# Side-chain swaps in a minibinder against an MmcQ/YjbR family protein

The target is an MmcQ/YjbR family DNA-binding protein: MPDAARARAIALGLPETVERDHHGFPSYRVHQKIFATEPDPQHLNVMIAPEDIRVAVAENPDCCAERYWGKRLAAVQVDLTAVDEALLAELITDAWRRKAPRRLTEDG

The starting design is a 74-residue minibinder: MSRRERLRELFDRYEAVLIRDGEPEAEIAALREEARALLEAGIIGPNIAYFVADEDYMIEFLEEALEEEDRKLQ

Predicted structure:
């Protein structure tokens, strides 16, 4: 199973992705937009679309949970000690794609 | 409209949604605190920080949140 270091490696392997310390925890950004944050070494908040969050949690209740701000379903919170690495990579990539400029997500 | 004026407008609209939907007073108070900190001091609160890098992206975040609430009414 992956850990925070592996999650970091996956995120930083994506085009034009940087890590920034953000209020005492790591954030992963593409063109200044956060797509994932690491609140502690066992969890990653991954900012995919709300419908995709619901699907991920429904299909993977043992390692994925909904994360809200106010009433907004803002991220899937992933338990790094329980998640399959292939799923983790898929979620991180989807979040990055959602935030990345169009030129990075097209064949162009 | 200035970025600060737009942000205040969006926070006010989101507060109105929480009030309309009968959300707990504690949740409404928390929203007011986060709005005040950002608008008066430029401080991103700890709950917002998990999702938003700065003031510019908070506008987009709130616009998306409001759009999501509007879809629930349809």
């Amino acid at each position: 199973m992956p850990d925070a270091a592996r999650a970091r490696a996956i995120a930083l392997g994506l085009p034009e992705t940087v890590e920034r310390d953000h209020h005492g925890f790591p954030s992963y950004r593409v063109h200044q937009k956060i797509f994932a944050t690491e609140p502690d070494p066992q969890h990653l908040n991954v900012m995919i679309a709300p419908e995709d969050i619901r699907v991920a949690v429904a299909e993977n209740p043992d390692c994925c949970a909904e994360r809200y701000w106010g009433k907004r379903l803002a991220a899937v919170q992933v338990d790094l000690t329980a998640v399959d690495e292939a799923l983790l990579a898929e979620l991180i990539t989807d979040a990055w794609r959602r935030k990345a400029p169009r030129r990075l997500t097209e064949d162009g | 409209m200035s970025r600060r004026e737009r942000l205040r407008e969006l926070f006010d609209r989101y507060e109105a949604v929480l009030i309309r939907d009968g959300e707990p007073e504690a949740e409404i108070a928390a929203l007011r605190e986060e709005a005040r900190a950002l608008l008066e001091a430029g401080i991103i609160g700890p709950n917002i920080a998990y999702f938003v890098a700065d003031e510019d992206y908070m506008i987009e975040f709130l616009e998306e949140a409001l759009e999501e609430e509007d879809r629930k009414l349809q």

The site spans several target strands and their connecting loops. On one side, the binder's helices surround target Trp69 with mostly nonpolar side chains and meet target Lys71 and Arg72 with acidic ones. On the other, a binder loop lies across target His22, His23, Phe25, Ile34, Thr37 and Pro39, while helix 3 passes target Lys33. All structures and binding effects described here are computed, not measured. Each candidate is made from, and compared with, the best design so far, called the incumbent. Swaps always refer to binder residues.

Candidate 1. Leu62Phe ranks far lower than the starting design. The leucine, in helix 3, rests against target Trp69, and with phenylalanine there the binder cannot be placed reliably. A larger, rigid ring may not fit beside the tryptophan, though there is no dependable structure to confirm a clash.

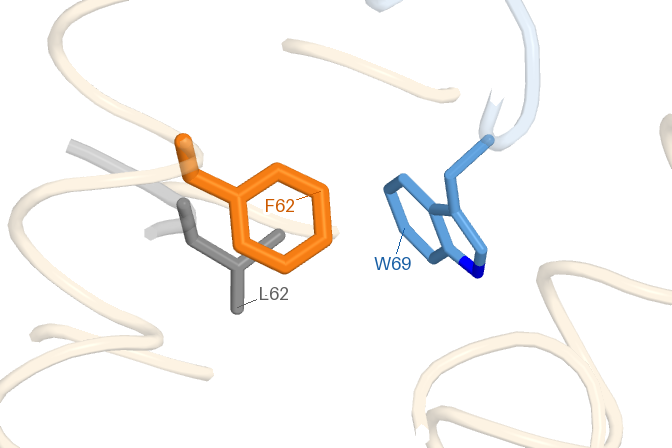
Leu62Phe is shown beside target Trp69, with the old side chain gray, the new one orange and target residues blue, as in all the close-ups. These views use one predicted model apiece and draw its polar contacts as dashes; some don't hold up in repeat predictions, and the text doesn't count them.

Candidate 2. Tyr14Val is predicted to weaken binding greatly. From helix 1, the tyrosine lays its ring against target Trp69 and hydrogen-bonds to the backbone of target Lys71 and Arg72. The variant yields no trustworthy complex, plausibly because valine has neither the reach nor the hydroxyl for those jobs.

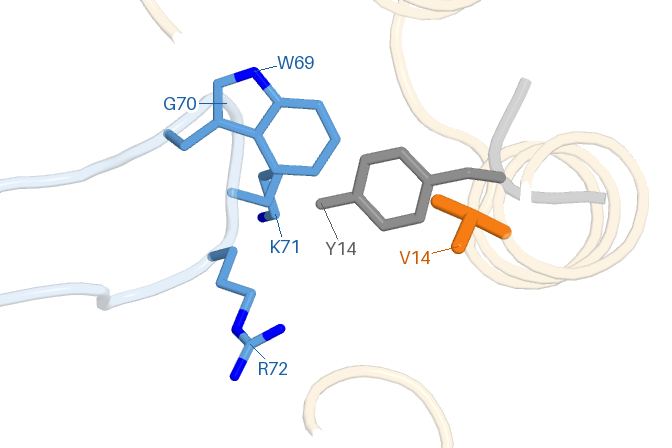
Tyr14Val is shown with target Trp69, Gly70, Lys71 and Arg72.

Candidate 3. Met58Trp/Lys72Ser, both in helix 3, underperforms in silico. The new tryptophan touches target Trp69 as the methionine did, while the serine gives up a faint contact with target Lys71. Elsewhere, binder Phe51 gains packing against target Tyr68, but binder Tyr14 loses its hydrogen bond to the target's Lys71 backbone. The bulky ring may unsettle its neighbours, although neither swap is tested alone.

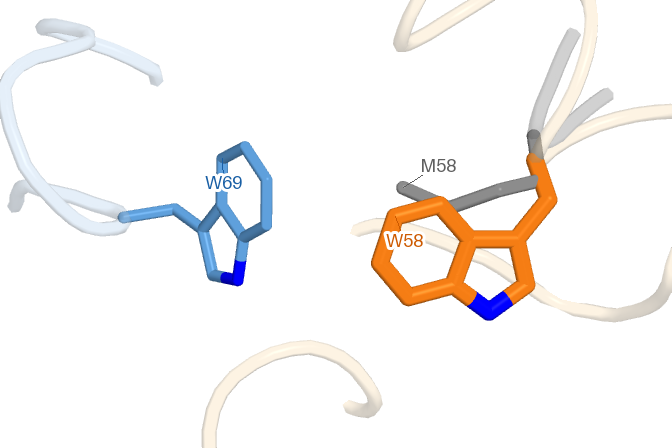
Met58Trp is shown next to target Trp69.

Candidate 4. Glu69Gln is expected to reduce affinity. This helix 3 side chain still lies against target Lys71, but the neutral amide cannot keep the salt bridge. Since glutamine and glutamate are nearly the same size, the lost charge is the likely cause.

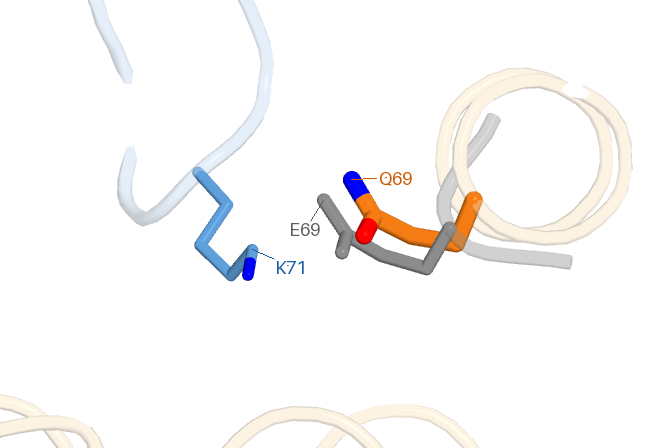
Glu69Gln is shown with target Lys71.

Candidate 5. Glu34Asp ranks far higher and becomes the incumbent. Either acid, on helix 2, hydrogen-bonds to target Trp69, but aspartate is one methylene shorter. Binder Ile44 now packs against target His23 and makes a backbone hydrogen bond to it. Meanwhile, binder Met58 leaves target Trp69, and the salt bridges from binder Glu23 to target Lys71 and binder Glu60 to target Lys33 disappear. The shorter link may seat the binder more favorably, but this mixed exchange does not readily explain so large a gain.

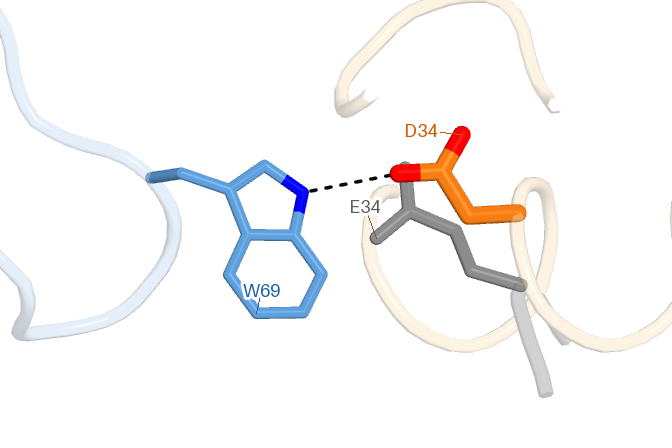
Glu34Asp is shown beside target Trp69.

Candidate 6. With Ile44Pro, the design is predicted to bind worse. This loop position keeps its backbone hydrogen bond to target His23 but no longer packs against it. The contacts of binder Met58 and Glu60 return, and binder Tyr57 hydrogen-bonds to the backbone of target His31. The lost packing, or proline's constraint on the loop, apparently outweighs these additions.

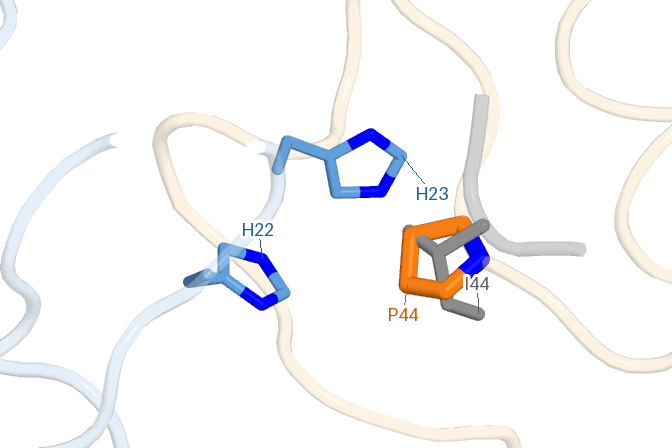
Ile44Pro is shown with target His22 and His23.

Candidate 7. Leu62Ala/Ala65Arg underperforms heavily in silico. In the incumbent's helix 3, Leu62 sits against target Trp69 and Ala65 only grazes target Arg72; the variant has no reliable bound arrangement. Alanine could leave a cavity beside the tryptophan, and arginine could bring bulk and positive charge to an already basic patch. Either or both may be responsible.

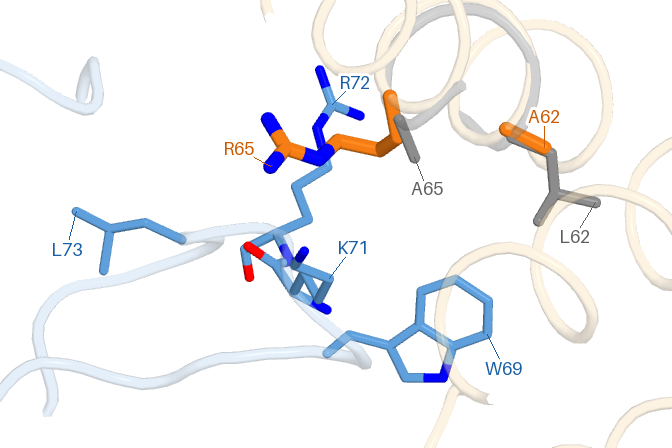
Leu62Ala/Ala65Arg is overlaid on the earlier design's pose, with target Trp69, Lys71, Arg72 and Leu73.

Candidate 8. Ile44Asn/Ala53Gln ranks lower. In the binder's loop, Asn44 still touches target His23 but lacks the backbone hydrogen bond. Gln53 keeps alanine's contact with target Ile34, extends to target Gln32 and Lys33, and hydrogen-bonds to the Gln32 backbone. Polar groups must shed water to enter an interface, and the added contacts may not repay that cost, though the two swaps cannot be separated.

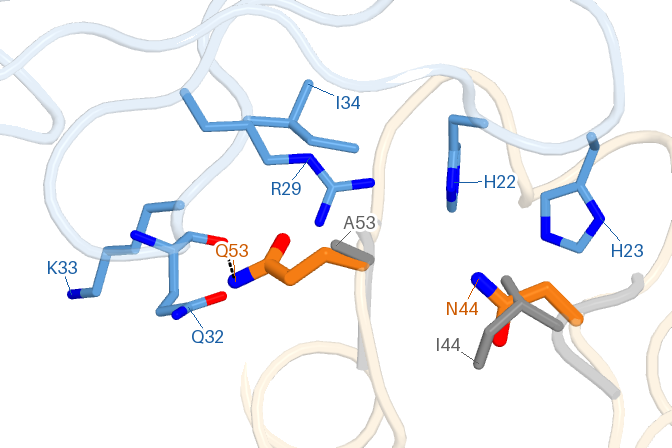
Ile44Asn/Ala53Gln is shown with target His22, His23, Arg29, Gln32, Lys33 and Ile34.

Candidate 9. Tyr50Leu is predicted to weaken binding. Both side chains reach from the loop to target Phe25 and Pro39, and the backbone hydrogen bond to target Thr37 persists, so the contacts alone do not explain the drop. A flat aromatic ring may cover this surface better than a branched side chain.

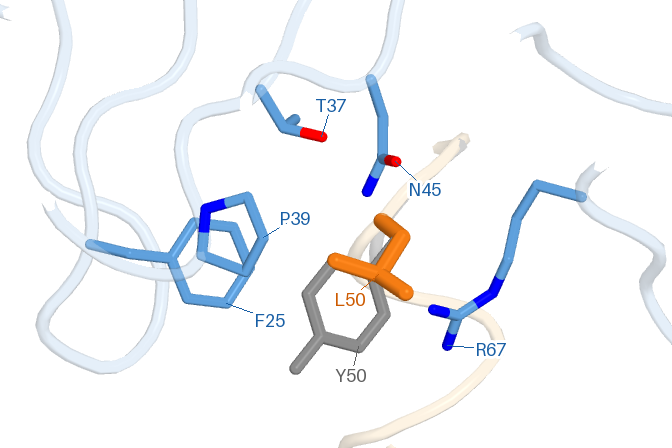
Tyr50Leu is shown with target Phe25, Thr37, Pro39, Asn45 and Arg67.

Candidate 10. Glu23Asp is expected to reduce affinity sharply. In the incumbent, this loop glutamate leans on target Lys71 without forming a salt bridge, and the aspartate variant cannot be positioned with confidence. Shortening the side chain keeps the charge but removes nonpolar surface, which suggests that packing matters here.

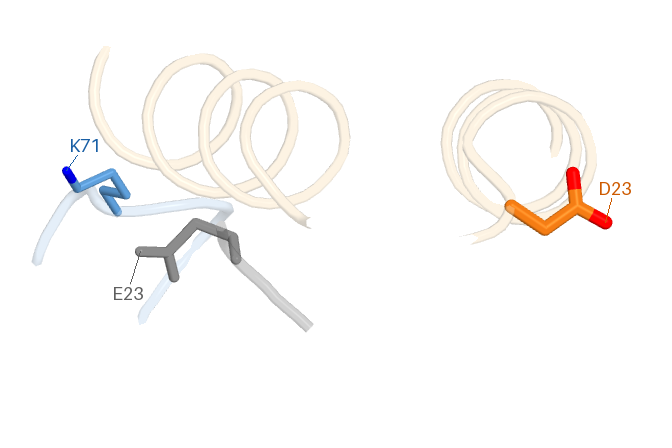
Glu23Asp is overlaid on the earlier design's pose, beside target Lys71.

Candidate 11. Asn47Gln/Ala49Leu is predicted to bind worse. Loop position 47 only brushes target Trp69 with either amide. Binder Leu49 keeps the backbone hydrogen bond to target His22 and the contact with target His23, but trades packing on His22 for target Phe25. Binder Met58 regains target Trp69, while binder Ile44 loses its hold on target His23. The larger residue at 49 may displace the loop, although that swap is not isolated.

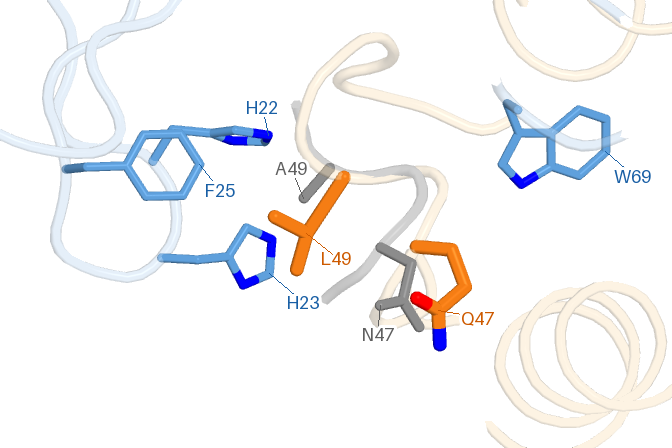
Asn47Gln/Ala49Leu is shown with target His22, His23, Phe25 and Trp69.

Candidate 12. Tyr57Asp outperforms the incumbent in silico and is carried forward with Glu34Asp. The helix 3 tyrosine has no consistent target contact at this stage, and the aspartate only skims target Lys33 and Ile34. However, binder Glu60 recovers its salt bridge to Lys33, binder Met58 returns to target Trp69, and binder Leu18 gains packing on target Gly70. A small acid probably suits the lysine's surroundings and may let other residues settle closer.

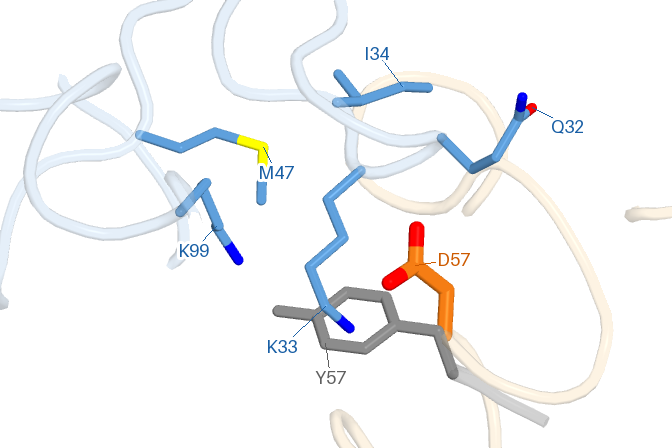
Tyr57Asp is shown with target Gln32, Lys33, Ile34, Met47 and Lys99.

Candidate 13. Ala26Glu ranks about level with the incumbent and is not kept. Neither side chain at this helix 2 position engages the target consistently, which probably explains why the added charge matters so little.

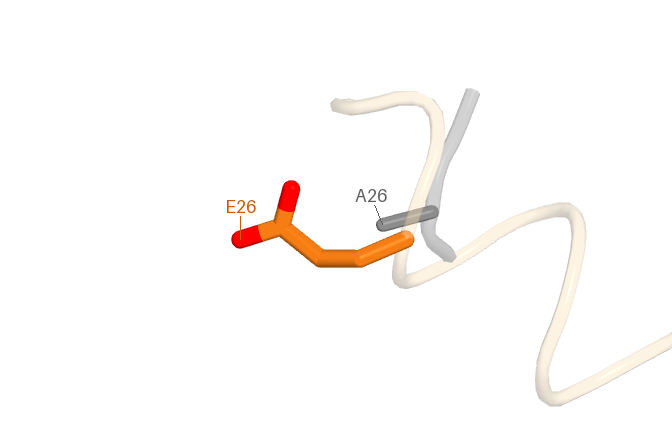
Ala26Glu is shown with no target residue near enough to draw.

Candidate 14. Asn47Phe leaves predicted binding essentially unchanged, so the incumbent stays. Like asparagine, phenylalanine makes only glancing contact from the loop with target Trp69. An aromatic ring seems to add little unless it is placed to pack closely.

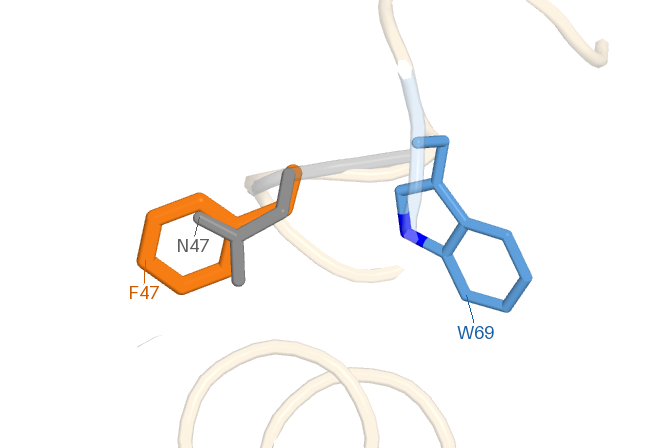
Asn47Phe is shown near target Trp69.

Candidate 15. Asp21Leu/Tyr50Trp ranks far lower. On helix 1, leucine replaces a salt bridge to target Lys71 with simple packing, and binder Glu69 loses its bridge to that lysine too. Binder Trp50 retains the tyrosine's contacts with target Phe25, Pro39 and Thr37. Depriving the lysine of its charged partners is a plausible cause, but tryptophan's bulk could also contribute.

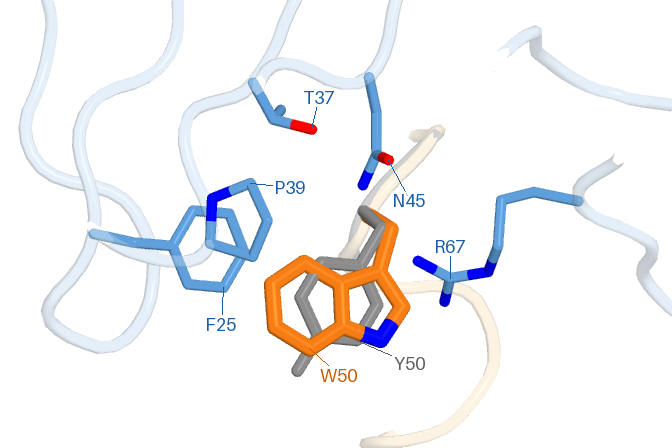
Tyr50Trp is shown with target Phe25, Thr37, Pro39, Asn45 and Arg67.

Candidate 16. Glu23Leu/Ile48Val is expected to enhance affinity, and both loop swaps are kept. Binder Leu23 covers target Gly70 as well as Lys71, while Val48 preserves isoleucine's contact with target Trp69. Binder Glu68 stops packing against target Arg72 but keeps its salt bridge. Together with Glu23Asp, this suggests that position 23 favors nonpolar surface over charge, although the gain can only be assigned to the pair.

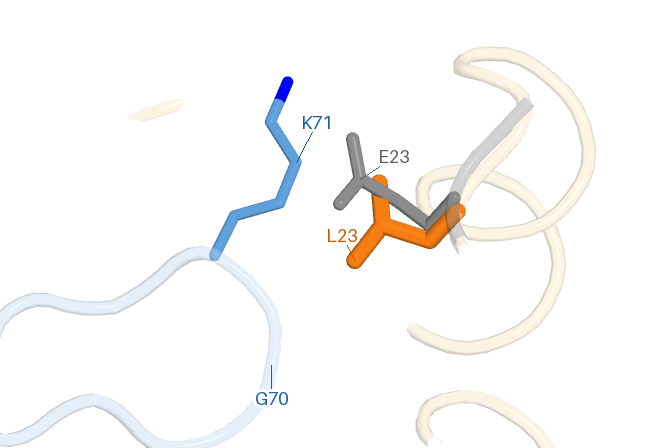
Glu23Leu is shown with target Gly70 and Lys71.

The best design overall carries Glu23Leu/Glu34Asp/Ile48Val/Tyr57Asp, ranks far higher than the start, and has a confidently predicted interface. Its sequence is: MSRRERLRELFDRYEAVLIRDGLPEAEIAALREDARALLEAGIIGPNVAYFVADEDDMIEFLEEALEEEDRKLQ

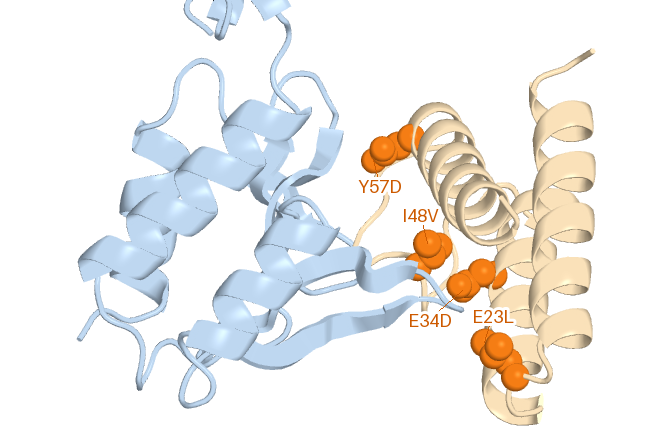
The whole final complex is shown with the target pale blue, the binder pale orange and the side chains that differ from the start as orange spheres.

For this target, the predictions favor a closely fitted pocket around its Trp69. Binder Phe11, Tyr14, Leu31, Val48, Phe51, Met58, Phe61 and Leu62 line that pocket, and a short acid at 34 supplies a hydrogen bond. The clearest preferences are tyrosine over valine at 14, aspartate over glutamate at 34, and leucine over phenylalanine at 62.

Around the pocket, they favor acidic partners for the target's basic residues: binder Asp21 and Glu69 for Lys71, Glu64 and Glu68 for Arg72, and Glu60, with Asp57 nearby, for Lys33. Binder position 23 appears better suited to nonpolar packing. Along the binder's loop, Ile44 against target His23, Tyr50 against target Phe25 and Pro39, and small residues at 49 and 53 fare best, though the evidence for the last two comes from paired swaps.

The predictions argue against crowding or hollowing the tryptophan pocket, removing the acids at binder positions 21 and 69, placing aspartate at 23, and loosening the loop's hold on target His23, even when new contacts appear elsewhere.